Designing a minibinder for mouse Testis-expressed protein 30

Target, Testis-expressed protein 30 from Mus musculus: MSHTEVKLKIPFGNKLLDAVCLVPNKNIAYGIILTHGASGDMNLPHLMSLASHLASHGFFCLRFTCKGLNIVHRIKAYKAVLNYLKTSGEYKLAGVFLGGRSMGSRAAASVMCHTEPDDADDFVRGLICISYPLHHPKQQHKLRDEDLFRIKDPVLFVSGSADEMCEKNLLEKVAQKMQAPSKIHWIEKANHSMAVKGRSTNDVFKEINTQILFWIQEITEMDKK

Starting binder: MTDDEKIEALERELREGRVEDYAATIERIYSEGISAAVQDRTERILRAAGLTPDEIEIIWELV

The predicted pose of the binder on its target:
Amino acid sequence: MSHTEVKLKIPFGNKLLDAVCLVPNKNIAYGIILTHGASGDMNLPHLMSLASHLASHGFFCLRFTCKGLNIVHRIKAYKAVLNYLKTSGEYKLAGVFLGGRSMGSRAAASVMCHTEPDDADDFVRGLICISYPLHHPKQQHKLRDEDLFRIKDPVLFVSGSADEMCEKNLLEKVAQKMQAPSKIHWIEKANHSMAVKGRSTNDVFKEINTQILFWIQEITEMDKK
Amino acid sequence: MTDDEKIEALERELREGRVEDYAATIERIYSEGISAAVQDRTERILRAAGLTPDEIEIIWELV
């Protein structure tokens, strides 16, 4: 195996958040934090597939569960997880990427916009949004984009071109206005759950995971110099 | 409302054929908030009513 699976509980107020780390067996420098959307938990098939793919390429991967539909609560939980990795000292990470799918990506984006870069302490390196829920279906006039405009570090969007909660032209307009460097990879004909008629689930996951890995590698290769 | 009362109210609406908008119905019945336990039970009801996983996730993003 190219990595070791470690189950842990992360303190969050008077509760514990369930988490799983995939720890590469080689030297590690960067990690990724991932969480689920409004449904499911850290064991969603795609989150497991992505974490395994990144860990096999030498990236520390933490997945965590935070049940509930209160976005403020989800943001606070995400911050607790980030602080755990920042202060634990166990893995000595040089930096992490924040990520998630759907509601989880909204929580990650909010955490990103509260992180101010400074020259001595730039731990968060970028944001990965899978199926970012930009708007309600049929309510395209009210966008969930305020936090996106406050982010300064690189952002990757991986979204389905048929996602009812993220109109292609609207996300492209938002990305053009963001001060952060941003990239959008469209999964052709994918809906909000990344289902594509005529493609297997594993085929779609492979495309998504490949694009995320390439983007992370591009950013972390720039740090080598 | 208790968790059981919330679940029974939703089941009654479905049984009586009155649900035209799942997100709106859930928001109305569960107005005090939705615990993880209620969310899990509601998902089982929605799946039994024929909703796909995609439709259910969209509902939760709306409430």
């Amino acid at each position: 195996m190219s990595h070791t699976e470690v189950k842990l509980k992360i303190p969050f107020g008077n509760k514990l958040l369930d988490a799983v780390c995939l720890v590469p067996n080689k030297n590690i420098a960067y990690g990724i934090i991932l969480t689920h959307g409004a449904s499911g938990d850290m064991n969603l098939p795609h989150l497991m597939s992505l974490a395994s793919h990144l860990a096999s390429h030498g990236f520390f991967c933490l997945r965590f569960t935070c049940k509930g539909l209160n976005i403020v609560h989800r943001i606070k939980a995400y911050k607790a997880v980030l602080n755990y990795l920042k202060t634990s000292g166990e893995y000595k990470l040089a930096g992490v990427f924040l990520g998630g799918r759907s509601m989880g990506s909204r929580a990650a984006a909010s955490v990103m916009c509260h992180t101010e870069p400074d020259d001595a302490d730039d731990f968060v390196r970028g944001l990965i949004c899978i199926s970012y829920p930009l708007h309600h279906p049929k309510q395209q006039h009210k966008l969930r984009d305020e936090d996106l405009f406050r982010i300064k570090d690189p952002v990757l969007f991986v979204s389905g071109s048929a996602d009812e909660m993220c109109e292609k032209n609207l996300l492209e307009k938002v990305a053009q206005k963001m001060q952060a460097p941003s990239k959008i990879h469209w999964i052709e004909k994918a809906n909000h759950s990344m289902a594509v008629k005529g493609r297997s689930t594993n085929d779609v996951f492979k495309e998504i995971n490949t694009q995320i890995l390439f983007w992370i590698q591009e950013i972390t290769e720039m740090d080598k110099k | 409302m208790t968790d059981d009362e919330k679940i029974e109210a939703l089941e009654r609406e479905l049984r009586e054929g009155r649900v035209e908008d799942y997100a709106a119905t859930i928001e109305r019945i569960y107005s005090e908030g939705i615990s993880a336990a209620v969310q899990d039970r509601t998902e089982r009801i929605l799946r039994a009513a024929g909703l796909t996983p995609d439709e259910i996730e969209i509902i939760w993003e709306l409430v």

Every structure and outcome here is a computed prediction, untested by experiment.

1. Binder D40 forms a salt bridge with target K67, while binder E61 hydrogen-bonds to target S102 and the M103 backbone and pairs with R144. Would binding suffer with D40Y and E61L? Prediction: yes, it would. Y40 finds no steady partner, and L61 lies against target P133, M165 and H192 without glutamate's side-chain bonds. Nonpolar contact seems a poor trade for the two carboxylates, and the starting design remains the incumbent.

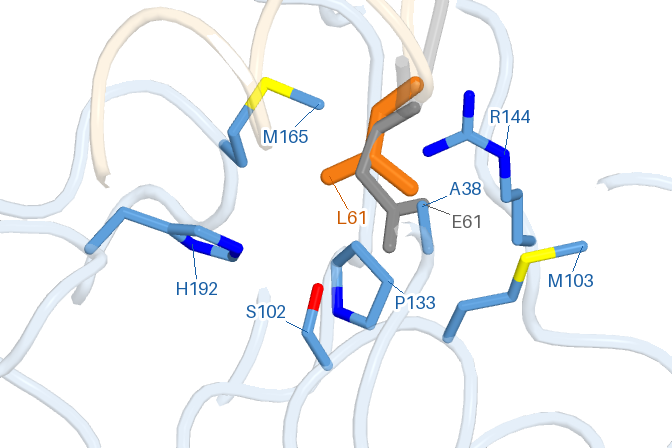
E61L, with the old side chain in gray, the new in orange and target residues, including S102, M103 and R144, in blue. Dashes in these pictures mark polar contacts in a single prediction; some don't hold up in repeat predictions, and the text doesn't count them.

2. Binder E57 pairs with target R101, and binder I58 nestles against target P137, M165 and H192. Do E57I and I58F favour or disfavour binding? Prediction: they strongly disfavour it. No reliable complex emerges, perhaps because a salt bridge is removed or phenylalanine crowds the site.

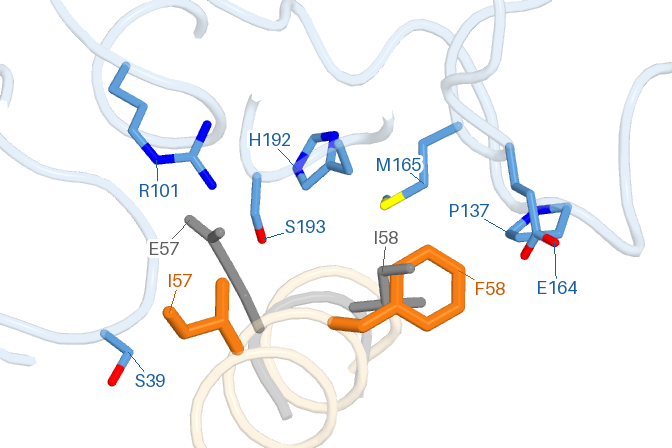
E57I and I58F near target R101, P137, M165 and H192.

3. E57L and E61V replace the binder glutamates paired with target R101 and R144. Is this variant stronger or weaker than the incumbent? Prediction: much weaker, with no dependable placement. Nonpolar side chains probably leave this polar region unsatisfied.

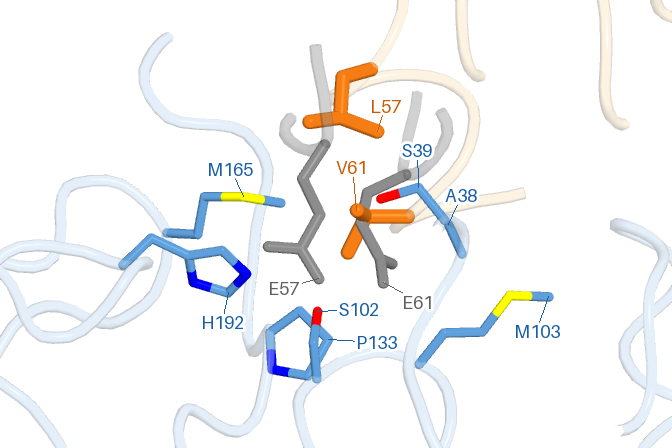
E57L and E61V near target S102, M103 and H192.

4. Binder I34 and Q39 touch target L69, Q39 also bonds to the target's A38 backbone, and binder I56 grazes target S39. Would I34W, Q39Y and I56L hurt binding? Prediction: yes, severely. The binder's position becomes uncertain; the larger rings may not fit beside this target loop.

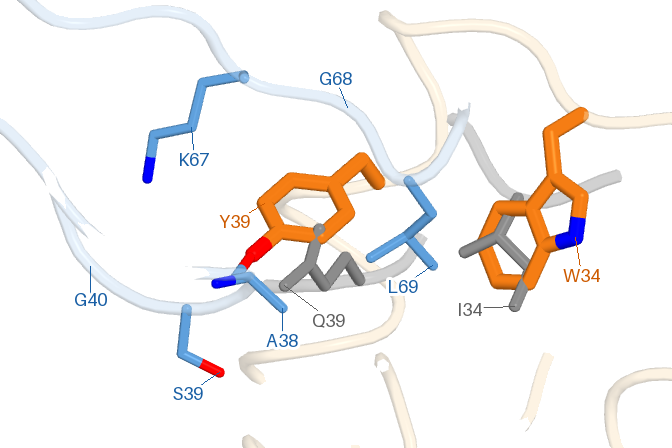
I34W and Q39Y near target A38, K67 and L69.

5. Binder A36 rests on target K67, and binder W60 covers target A38 and L69. Do A36E and W60E favour binding? Prediction: they disfavour it, and no clear arrangement is found. Placing a charge on a nonpolar patch may outweigh any attraction to the lysine.

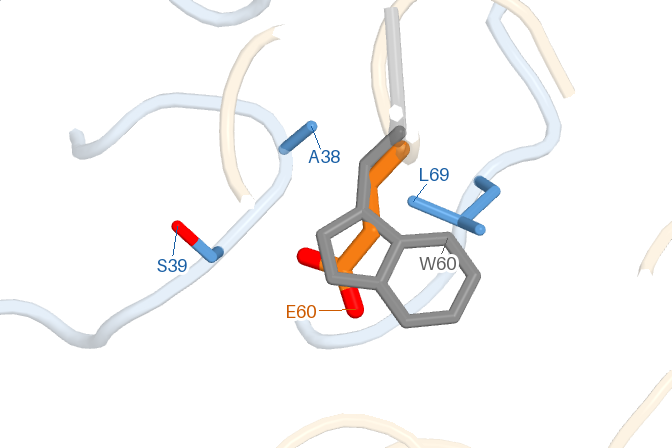
W60E near target A38, S39 and L69.

6. A36W, E57H and E61Y put rings where the binder meets target K67, R101 and S102, respectively. Is the variant stronger or weaker? Prediction: far weaker, without a trustworthy pose. Added bulk and lost negative charge are both plausible causes.

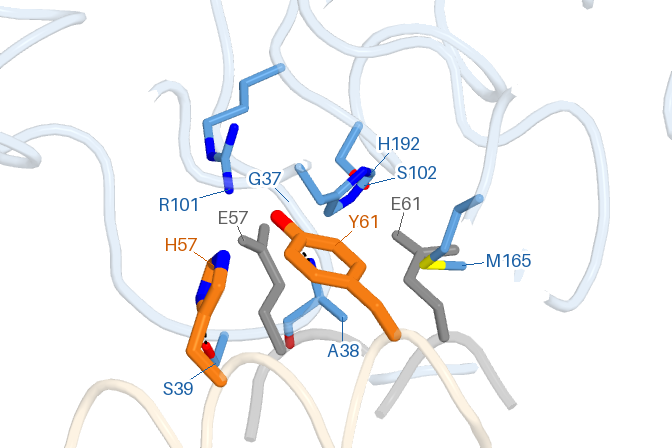
E57H and E61Y near target R101, S102 and H192.

7. Binder D54 hydrogen-bonds to target H192 and S193, and binder L62 leans on target H136. Would binding suffer with D54H and L62Y? Prediction: no, it would hold about steady. The binder shifts, with H54 bonding to target E164 and Y62 meeting target H135, H136 and R144. New contacts apparently offset lost bonds to target A38, S39 and K67, and the incumbent stays.

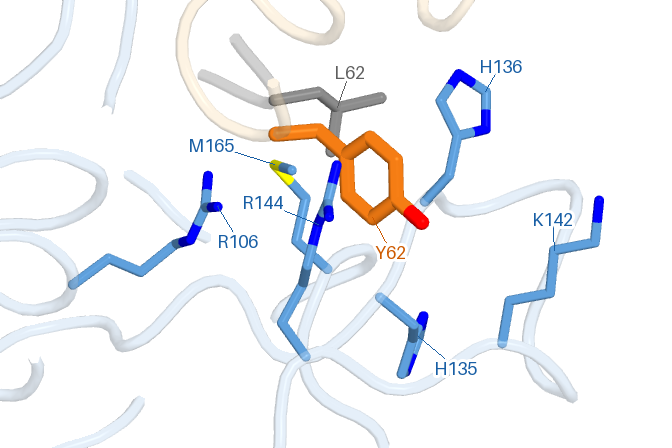
L62Y near target H135, H136 and R144, with the old binder overlaid on the new pose.

8. D54L, W60L and E61L replace binder residues that contact target S193, L69 and S102, respectively. Do these leucines favour or disfavour binding? Prediction: they disfavour it. The docking is unresolved, possibly because leucine cannot reproduce the acids' side-chain hydrogen bonds.

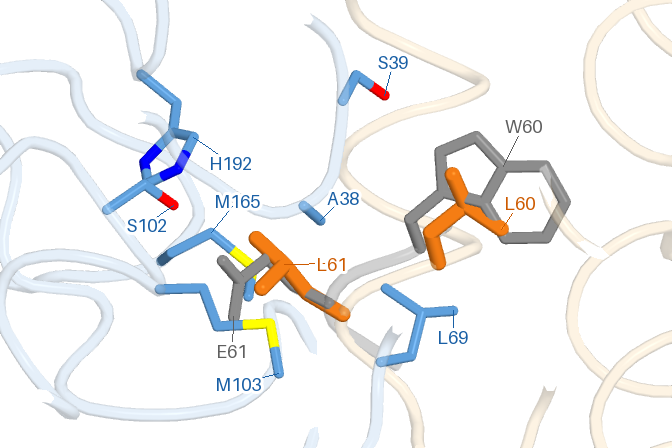
W60L and E61L near target L69, S102 and M103.

9. D40Q and E61Y remove the binder charges facing target K67 and R144. Is this variant stronger or weaker than the incumbent? Prediction: weaker, with no convincing fit. Both replacements can hydrogen-bond, so charge or shape may matter beyond polarity alone.

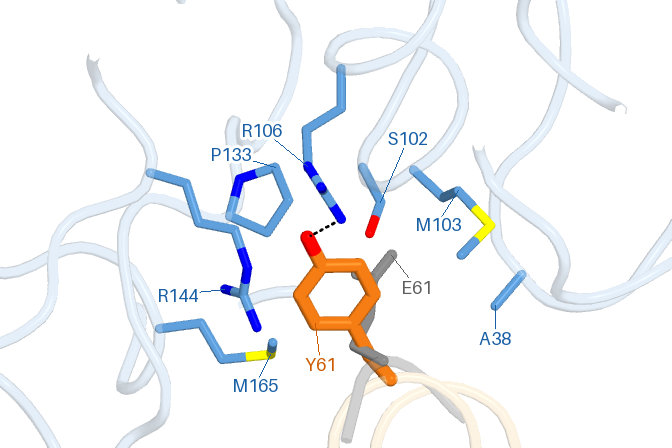
E61Y near target S102, M103 and R144.

10. Binder E13 has no steady target contact, W60 covers target A38 and L69, and binder L62 touches target H136. Would E13R, W60M and L62S hurt binding? Prediction: no, binding would improve, and this variant becomes the incumbent. M60 and S62 keep contact with target L69 and H136. Binder E61 gains a bond to the target's A38 backbone and binder V63 reaches target L69, although binder D40 loses its salt bridge and D54 its bonds to the target backbone. Smaller side chains may let the last helix settle better.

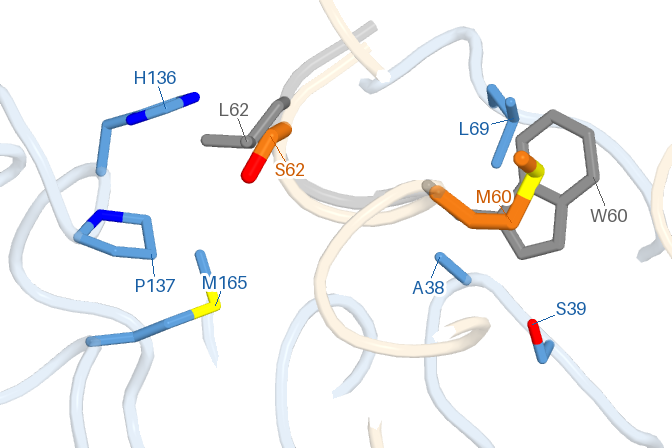
W60M and L62S near target A38, L69 and H136.

11. Binder A36 still touches target K67, and binder D54 retains a hydrogen bond to target S193. Do A36P and D54G favour or disfavour binding? Prediction: they strongly favour it, and both carry forward. P36 stays against the lysine, G54 only brushes the serine, and binder E57 regains contact with target H192. Proline may steady the start of the third helix, or glycine may relieve crowding; their contributions cannot be separated.

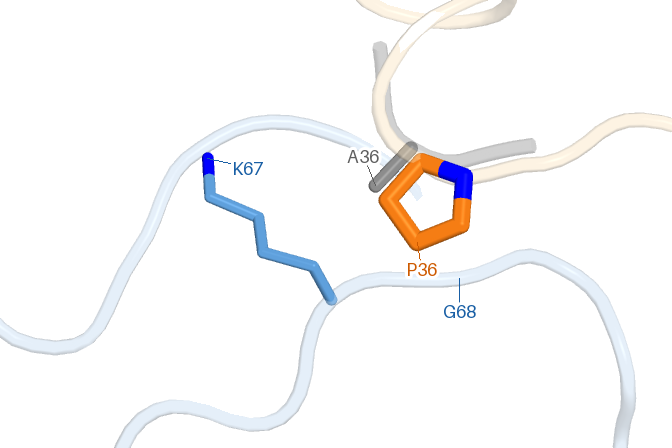
A36P near target K67 and G68.

12. Neither binder G17, in a loop, nor E27, in the second helix, steadily touches the target. Is the variant with G17D and E27R stronger or weaker? Prediction: weaker. The new residues also lack steady contacts, while binder I34 and M60 lose touch with target L69. The effect seems indirect, perhaps through a loop that needs glycine's flexibility.

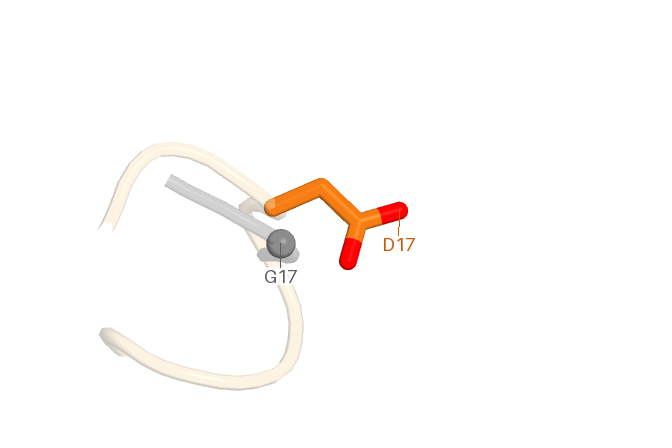
G17D, with no target residue close enough to draw.

13. Binder G33 is another loop residue that, like E27, lacks a steady target partner. Would binding suffer with E27R and G33P? Prediction: no, it would improve slightly, making this the incumbent. R27 just grazes target H136 and P33 makes no lasting contact, which explains little. Proline might stiffen the loop.

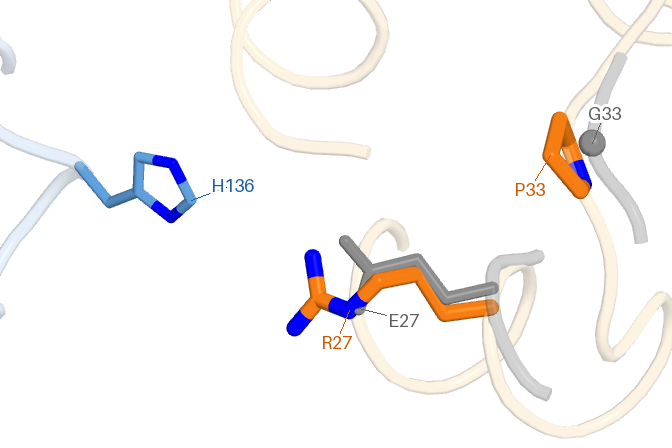
E27R and G33P, shown with target H136.

14. Binder P36 and S62 touch target K67 and H136, while binder R44 has no steady target partner. Do P36A, R44A and S62Y favour binding? Prediction: they strongly disfavour it. A36 keeps the lysine contact and Y62 bonds to target Q139, but binder E57 loses target H192, and binder I58 loses target P137 and E164. Removing the proline or arginine may unsettle the helices.

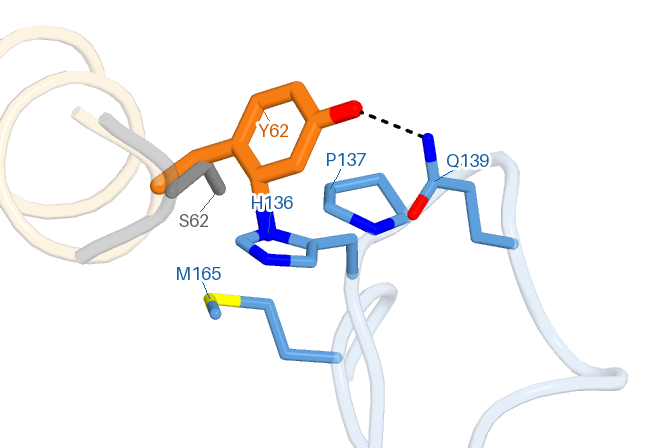
S62Y near target H136, P137 and Q139.

15. S62Y, beside target H136, now comes with D4E and S31Q, at binder positions lacking steady target contacts. Is this variant stronger or weaker? Prediction: neither, it is about on par, so the incumbent stays. Y62 bonds to target R144 and the H135 and H136 backbone, but binder E57 and E61 lose bonds to target S193 and A38. The gains and losses appear to cancel.

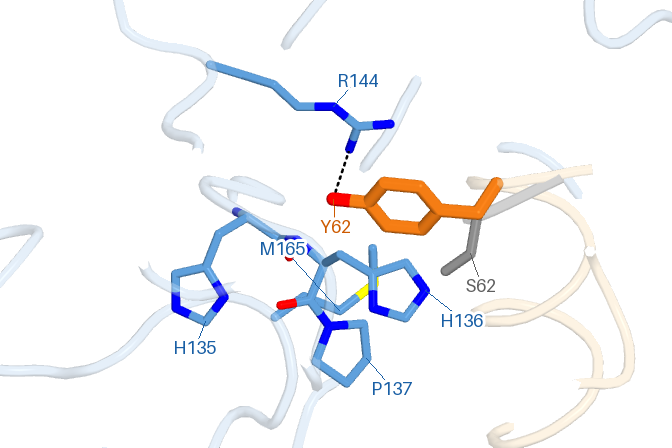
S62Y near target H135, H136 and R144.

16. Binder I58 sits among target P137, E164, M165 and H192, while binder P36 and S62 meet target K67 and H136. Would P36D, I58D and S62L hurt binding? Prediction: yes, greatly. D36 and L62 keep those partners, but D58 retains only target M165. Aspartate probably suits neither the nonpolar surface nor the nearby target E164.

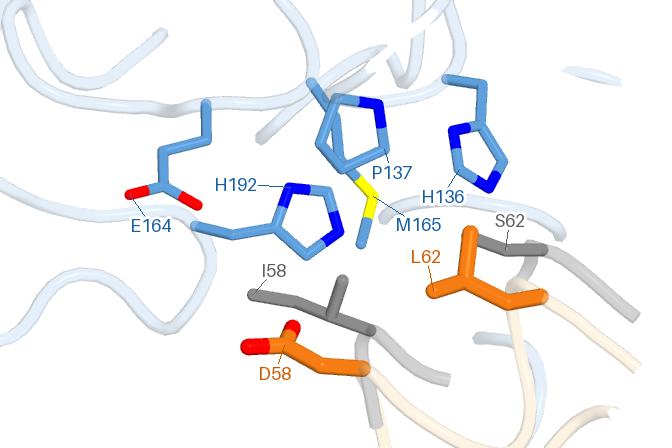
I58D and S62L near target H136, P137, E164 and M165.

17. Binder M60 rests on target L69, and binder E61 bonds to target A38, S102, M103 and R144. Do M60V and E61S favour or disfavour binding? Prediction: they strongly disfavour it, leaving no credible pose. Serine is probably too short to replace glutamate, and branched valine may strain the helix.

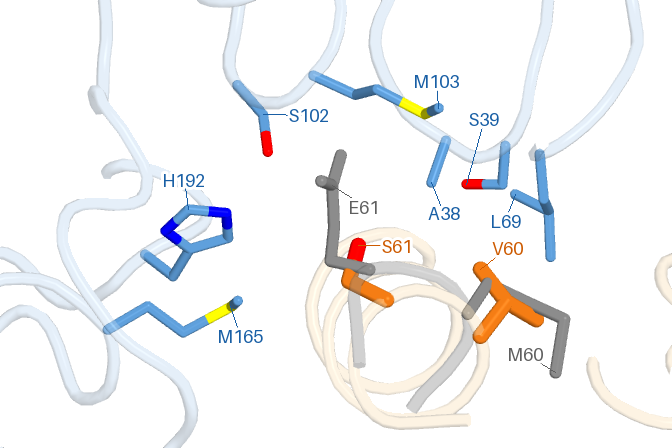
M60V and E61S near target A38, L69, S102 and M103.

The best design overall is variant 13, carrying E13R, E27R, G33P, A36P, D54G, W60M and L62S. It has a confidently modelled interface and is predicted to bind far better than the start.

Final binder: MTDDEKIEALERRLREGRVEDYAATIRRIYSEPISPAVQDRTERILRAAGLTPGEIEIIMESV

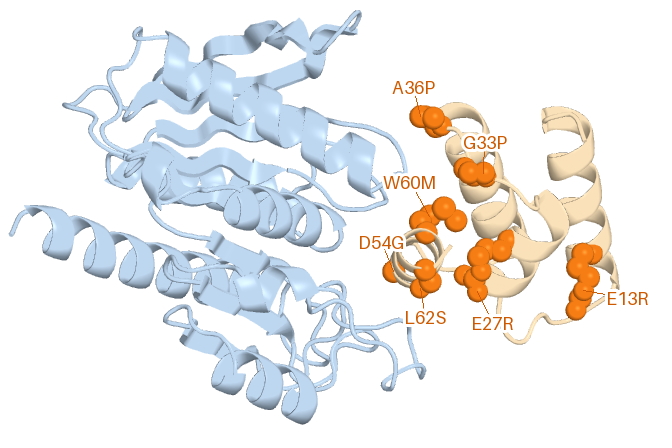
The final complex, with the target pale blue, the binder pale orange and side chains that differ from the start as orange spheres.

For this target, the predictions favour an interface carried by the binder's last helix. Glutamate at 61 bonds to target S102 and the A38 and M103 backbone, glutamate at 57 pairs with target R101, and isoleucine at 58 fits against target P137 and M165. Every variant altering these positions fares worse, although no swap is tested alone. Alongside them, binder I34, M60 and V63 supply nonpolar contact with target L69, while binder Q39 and E43 hydrogen-bond to target A38 and S39.

The predictions also favour combinations with methionine at binder position 60, serine at 62, glycine at 54 and proline at 36, and, slightly, proline at 33 with arginine at 27. Position 62 can accommodate tyrosine, but its extra contacts bring no evident gain. The swaps to avoid are those that remove the glutamates at 57 and 61, put an acid at 58 or 60, or introduce large rings at 34, 39 or 58.